# Design review: a minibinder against an SLH domain-containing protein

The target was an SLH domain-containing protein from Eubacteriales.

Target sequence: MTRGMVVTVIARLAGENTDGGANWYDKGCAWAVANGVSDGTDPNGSITREQLAAMLYRYCGSPAASGGLSTYADAASVSAFASDAMQWCVNNGIINGMDGLLNPQGQATRAQVSAMFARYIRMAAAK

Starting binder sequence: DLDFDIDAWDDLSDAELFEVGKRLRREARRNNRLLERIFQMVQSVLQFKDANNDFAVTEADFDD

The two are predicted to dock like this:
Amino acid sequence: MTRGMVVTVIARLAGENTDGGANWYDKGCAWAVANGVSDGTDPNGSITREQLAAMLYRYCGSPAASGGLSTYADAASVSAFASDAMQWCVNNGIINGMDGLLNPQGQATRAQVSAMFARYIRMAAAK
Amino acid sequence: DLDFDIDAWDDLSDAELFEVGKRLRREARRNNRLLERIFQMVQSVLQFKDANNDFAVTEADFDD
Repeated sequence: MTRGMVVTVIARLAGENTDGGANWYDKGCAWAVANGVSDGTDPNGSITREQLAAMLYRYCGSPAASGGLSTYADAASVSAFASDAMQWCVNNGIINGMDGLLNPQGQATRAQVSAMFARYIRMAAAK
Repeated sequence: DLDFDIDAWDDLSDAELFEVGKRLRREARRNNRLLERIFQMVQSVLQFKDANNDFAVTEADFDD
């Protein structure tokens, strides 16, 4: 999935109408910038798993995070910008890892994006 | 409510995720607001055509 696709899905989860614009991603990207979710750049670039985590984390208001990455063999591959987001996703079960790996630099598949967002939606509904 | 094993989704193909979307829509029609939100999210994820998705889907394509 691309970065533009992901911000459009998040904007729709927030109740925004993303139809229109000069490009299909324009309204989702503008929403993401206005809400601090993304810088609106590289809308056609493939999203990594850690970028996906960072966007969802920011959408939720950048809540407190409390470690949990050190048990994953590839924790050192998590970029500094995504460290708190990845911790938060792990703390809340939004990311459960795969074979002991976070795979933060891996491109997120549609199924992986859907799994993370479904876990978030379920968690949000429980409040 | 019907439990969905979301942890099984991480390894799905786009076509397998589409089958999950059809199931979500059927179960959401039983007045399940949680599944309706999850269905609408999955539908949005699958509506975009790219190099890894050989078909574009619309909401109507999930009616089965």

All structures and outcomes below were predicted by computation, and none was checked by experiment.

## The target's Arg110 and Arg12

The first mutant changed the binder's aspartate 14 to asparagine, glutamine 47 to leucine and asparagine 53 to aspartate. The predicted effect on binding was an increase, and it became the baseline. A salt bridge to the target's Arg110 moved from binder position 14, in the second helix, to position 53, in a loop, while Leu47 gave up a hydrogen bond to the target's Arg12. The loop may have presented the charge better, although no substitution was tested alone.

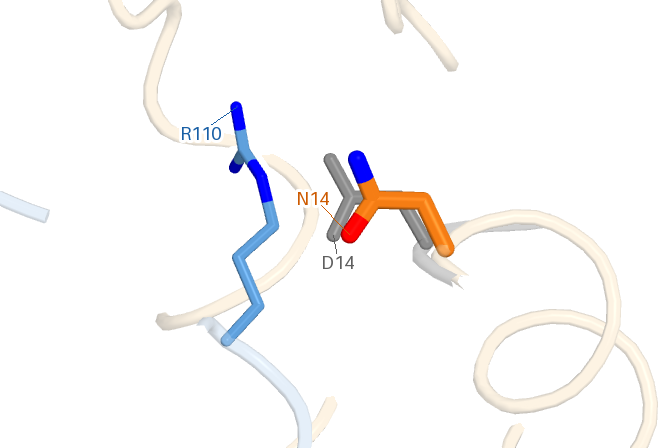
Aspartate 14 to asparagine beside the target's Arg110, with the old side chain gray, the new one orange and the target's residues blue. Here and below, any dashes link polar atoms that lie close in one sampled model; the description keeps to bonds found in a majority of the models.

## The helical face and flanking loops

When it came to glutamate 19 to alanine, glutamate 27 to alanine and methionine 41 to isoleucine, predicted binding improved, and all three were kept. In the third helix, Ile41 gained the target's Val9, left Ser114 and Ala118, and stayed against Leu13, Phe117 and Ile121, a hydrophobic patch compatible with either side chain. Binder positions 19 and 27 had no lasting contacts before or after, but could have contributed indirectly.

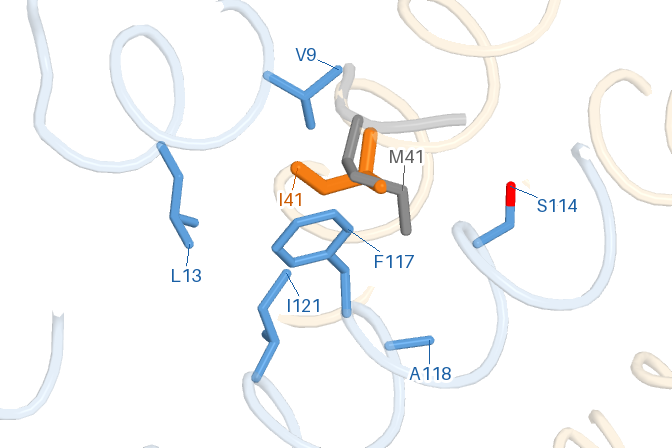
Methionine 41 to isoleucine among the target's Val9, Leu13, Phe117 and Ile121.

Carrying tryptophan 9 to isoleucine, aspartate 10 to threonine and leucine 17 to isoleucine, the binder formed a far weaker modelled interaction than the baseline. In the first helix, Ile9 lost the target's Ser114 and Ala118 while gaining Ala111, and Thr10 lost the salt bridge to the target's Arg119. Ile17 no longer reached the target's Arg110. Tryptophan's broad ring plausibly covered this surface of small residues better.

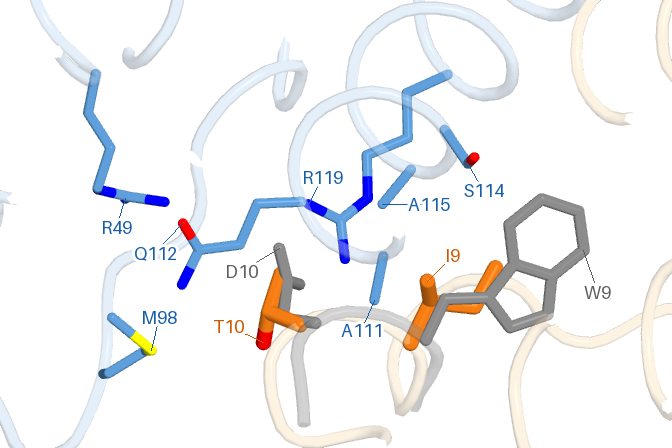
Aspartate 10 to threonine and tryptophan 9 to isoleucine near the target's Met98, Ser114, Ala115 and Arg119.

Between the baseline and a mutant with serine 13 to threonine, isoleucine 38 to tyrosine and aspartate 50 to serine, the better predicted binder was the baseline, by far. Ser50 lost a hydrogen bond to the backbone of the target's Met1 and only grazed Met5. Tyr38 still met the target's Ala118 and Ile121, but its bulk may have displaced the binder's Ile41, which left the target's Val9 and Leu13. Binder position 13 remained outside the interface.

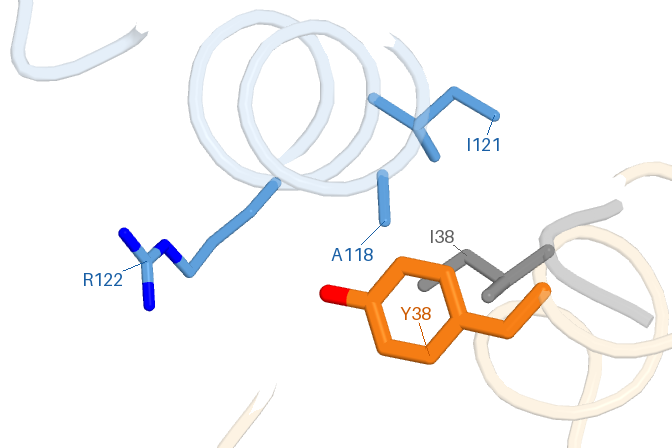
Isoleucine 38 to tyrosine beside the target's Ala118, Ile121 and Arg122.

According to the structural model, lysine 49 to proline with aspartate 53 to threonine greatly decreased binding. Thr53 could not keep the salt bridge to the target's Arg110. The binder's Lys49 had made only glancing contacts, so any cost from proline more likely came from constraining the loop.

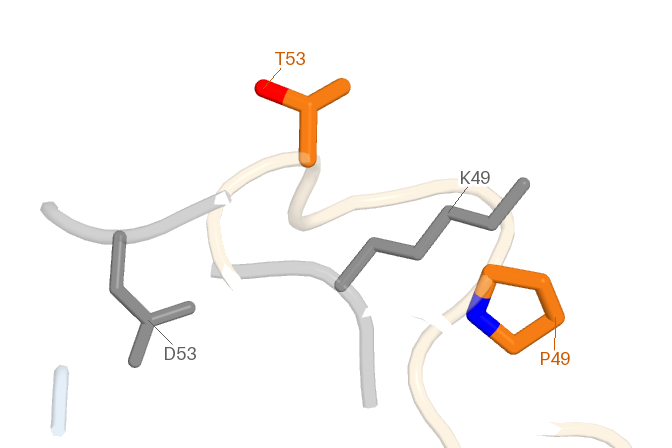
Aspartate 53 to threonine and lysine 49 to proline, with the old binder laid onto the new pose.

For leucine 2 to proline with asparagine 31 to glycine, the computed change in binding was an increase, and this mutant became the baseline. The binder's Leu2 had only brushed the target's Arg122, and neither new loop residue held a steady contact. The contacts did not explain the gain.

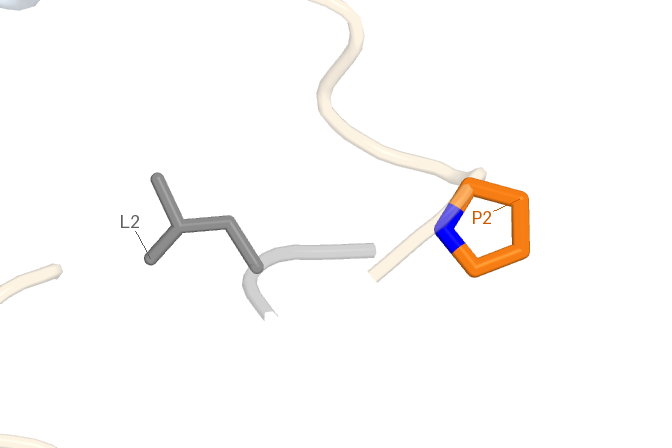
Leucine 2 to proline, with the old binder laid onto the new pose.

## The patch around the target's Phe117

As for isoleucine 41 to methionine with alanine 51 to glutamate, predicted binding stayed about where it was, and the baseline was retained. Met41 exchanged the target's Val9 for Ser114 and Ala118, while binder position 51 stayed clear of the target. Both side chains therefore seemed to fit at 41, which cautioned against crediting isoleucine for the earlier gain.

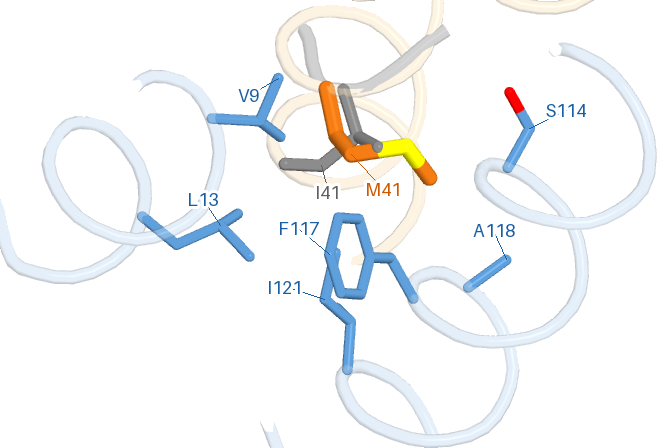
Isoleucine 41 to methionine among the target's Val9, Ser114, Phe117 and Ala118.

With asparagine 14 to aspartate, isoleucine 41 to methionine and aspartate 53 to asparagine, the modelled interaction was weaker than the baseline's. The salt bridge to the target's Arg110 returned from binder position 53 to 14, and the binder's Asp50 and Asn52 lost their hydrogen bonds to the target's Met1 and Ser46. Met41 made the same contacts as in the preceding mutant, so the relocated charge was the likelier cause.

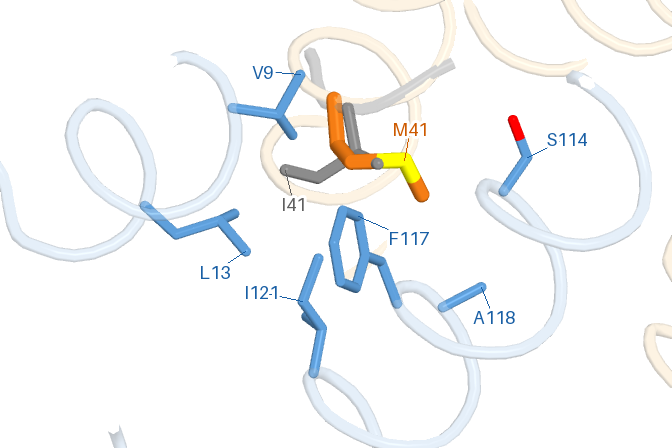
Isoleucine 41 to methionine beside the target's Leu13, Phe117 and Ile121.

Of the baseline and a mutant bearing aspartate 10 to leucine, isoleucine 38 to tryptophan and isoleucine 41 to tryptophan, the baseline was predicted to bind far better. The mutant could not be placed reliably on the target, leaving its contacts unknown. Both isoleucines had rested against the target's Ile121, and two tryptophans a helical turn apart probably overfilled that space.

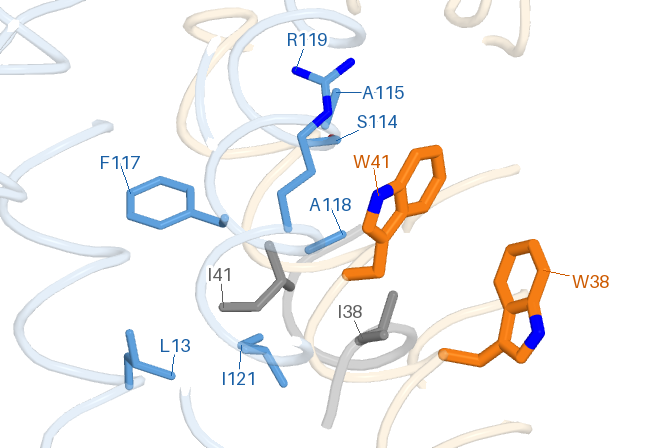
Isoleucines 38 and 41 to tryptophan, laid onto the earlier pose near the target's Leu13, Phe117, Ala118 and Ile121.

The model indicated that asparagine 14 to aspartate, isoleucine 41 to leucine and alanine 60 to serine together decreased binding. Leu41 lost the target's Val9 and Leu13 in favor of Ser114 and Ala118, and binder position 60 stayed out of contact. Asp14 formed a salt bridge with the target's Arg110, but the binder's Leu46 and Asp50 lost hydrogen bonds, which may have outweighed it.

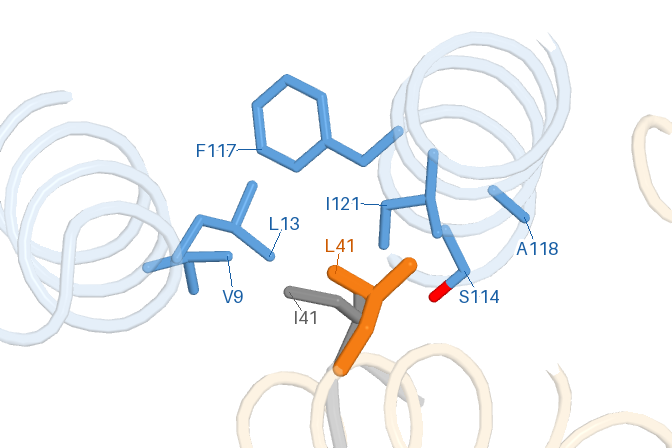
Isoleucine 41 to leucine among the target's Val9, Leu13, Ser114 and Ala118.

## The target's N-terminal helix and Arg110

For leucine 12 to lysine, phenylalanine 48 to valine and phenylalanine 55 to proline, the predicted change in binding was a large decrease. In the binder's loop, Val48 kept its backbone hydrogen bond to the target's Arg110 but no longer reached Met1 or Trp24. Binder positions 12 and 55 had made only marginal contacts. Valine may have been too short, though proline could also have distorted the loop.

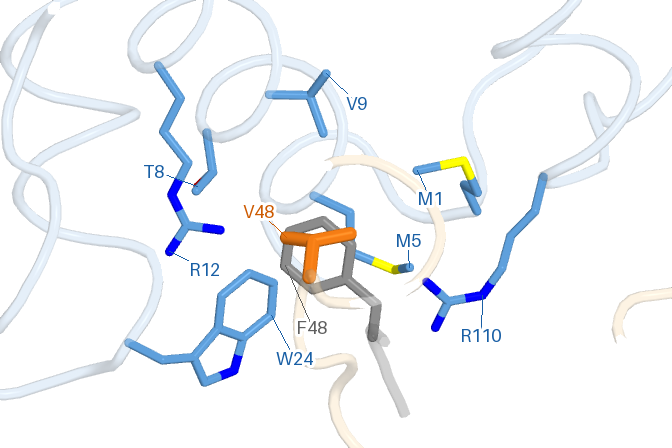
Phenylalanine 48 to valine near the target's Met1, Met5, Thr8, Val9 and Trp24.

When leucine 17 to phenylalanine was paired with aspartate 53 to alanine, predicted binding got worse. Phe17 touched the same target residues as leucine: Arg110, Ala111 and Ser114. Ala53 lost its salt bridge, and the binder's Asp50 and Asn52 again lost their hydrogen bonds, suggesting that Asp53 helped position the whole loop.

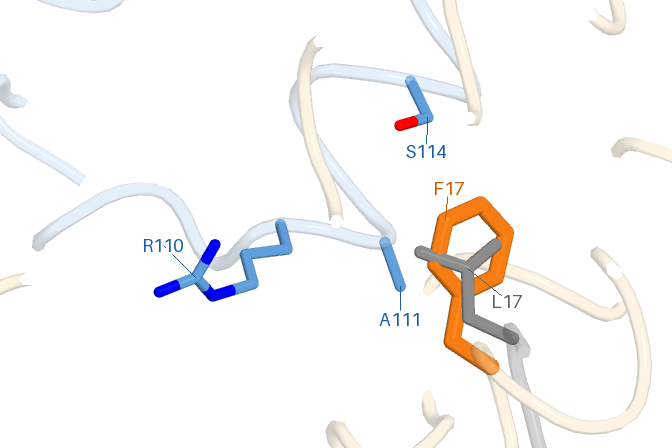
Leucine 17 to phenylalanine against the target's Arg110, Ala111 and Ser114.

Carrying asparagine 14 to aspartate and valine 45 to serine, the binder was expected to hold the target more weakly than the baseline did. In the third helix, Ser45 gained a hydrogen bond to the target's Ser114 but stopped packing against Arg110, with which the binder's Asp14 formed a salt bridge. These polar gains may not have repaid the lost packing, since polar groups must shed water to pair.

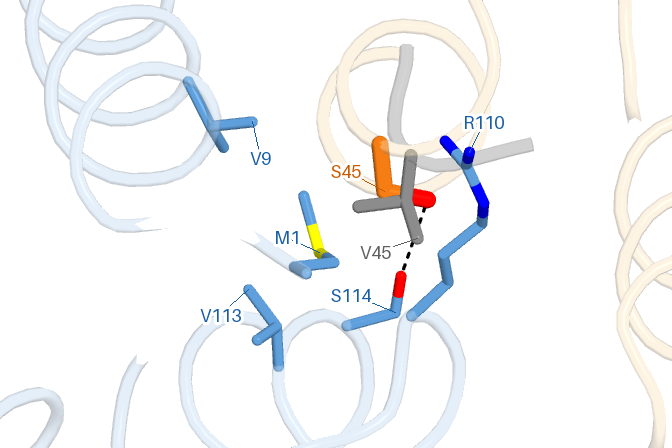
Valine 45 to serine near the target's Met1, Arg110 and Ser114.

Between the baseline and the mutant with isoleucine 6 to valine, asparagine 14 to aspartate and phenylalanine 48 to leucine, the prediction favored the baseline. Val6 fell short of the target's Arg122, and Leu48 lost the target's Met1 and Val9. Asp14 again paired with the target's Arg110 as the binder's Leu46 and Asp50 lost hydrogen bonds. The cost could not be assigned to one substitution.

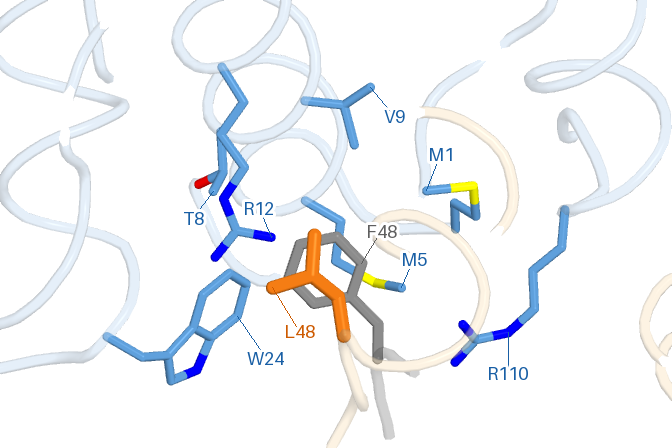
Phenylalanine 48 to leucine near the target's Met1, Val9 and Trp24.

## The target's Arg119 and the interface rim

According to the model, aspartate 10 to proline, arginine 37 to phenylalanine and phenylalanine 48 to leucine left binding about unchanged, and the baseline stood. Pro10 traded the salt bridge with the target's Arg119 for contact with Ala115. Phe37 settled against the target's Leu13 and Ile121, which arginine had only skimmed. Leu48 again lost the target's Met1 and Val9 but, unlike valine, kept Trp24. Either the losses were cheap or the new packing offset them.

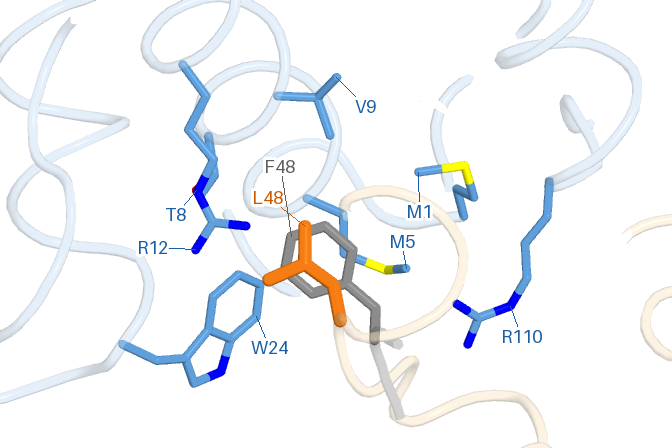
Phenylalanine 48 to leucine beside the target's Met5, Thr8 and Trp24.

For aspartate 7 to glutamate with leucine 17 to tyrosine, the computed change in binding was a decrease. Both positions kept their contacts, with Glu7 adding a salt bridge to the target's Arg122 and Tyr17 a hydrogen bond to the target's Ser114. However, the binder's Ile41, Leu46 and Phe48 each lost an interaction, so the larger side chains may have shifted the third helix and its loop.

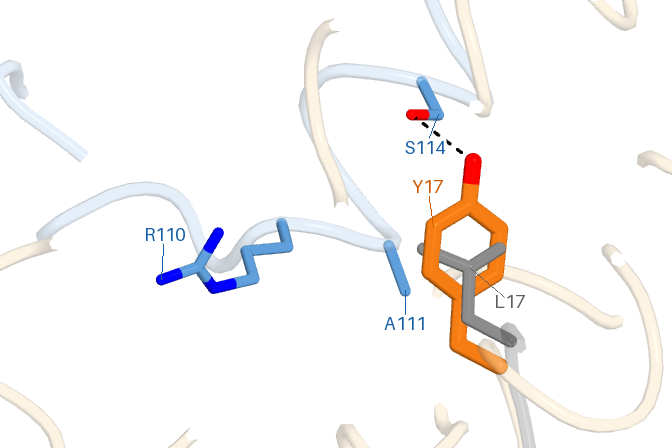
Leucine 17 to tyrosine against the target's Arg110, Ala111 and Ser114.

## The whole interface

The best design combined leucine 2 to proline, aspartate 14 to asparagine, glutamates 19 and 27 to alanine, asparagine 31 to glycine, methionine 41 to isoleucine, glutamine 47 to leucine and asparagine 53 to aspartate. It was predicted to bind far better than the starting binder, with a confidently modelled interface.

Final binder sequence: DPDFDIDAWDDLSNAELFAVGKRLRRAARRGNRLLERIFQIVQSVLLFKDANDDFAVTEADFDD

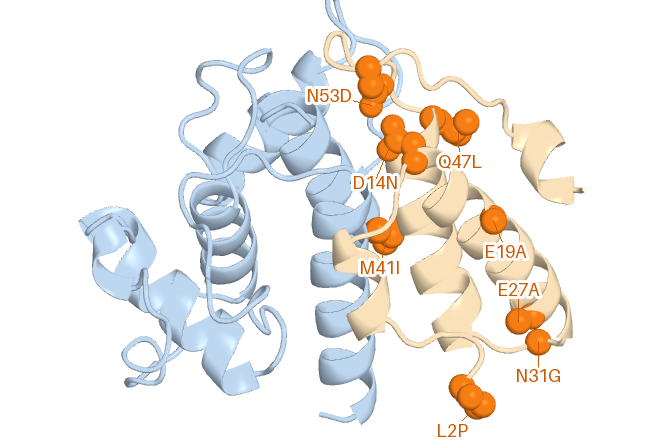
The final complex, with the target pale blue, the binder pale orange and side chains that differ from the start as orange spheres.

Because substitutions came in groups, the preferences at each position remained inferences. The predictions favored a close-fitting hydrophobic binder face: Ile6, Trp9 and Leu17 along the target helix running from Arg110 to Arg122, Ile38 and isoleucine or methionine at 41 against the target's Ile121, and Val45 against its Arg110. Binder position 48 appeared to need a hydrophobic side chain long enough to reach the target's Trp24, either phenylalanine or possibly leucine.

Around that face, the predictions favored the binder's Asp53 for the target's Arg110, Asp50 for its Met1 backbone, and Asp7 for its Asn96 and Arg119. The binder's Asp10 seemed replaceable. They disfavored mutants with aspartate at 14, large aromatics at 38 or 41, serine at 45, or a loss of either loop aspartate, Asp50 or Asp53. Extra salt bridges and hydrogen bonds brought no predicted gain when existing packing and backbone hydrogen bonds were lost along with them.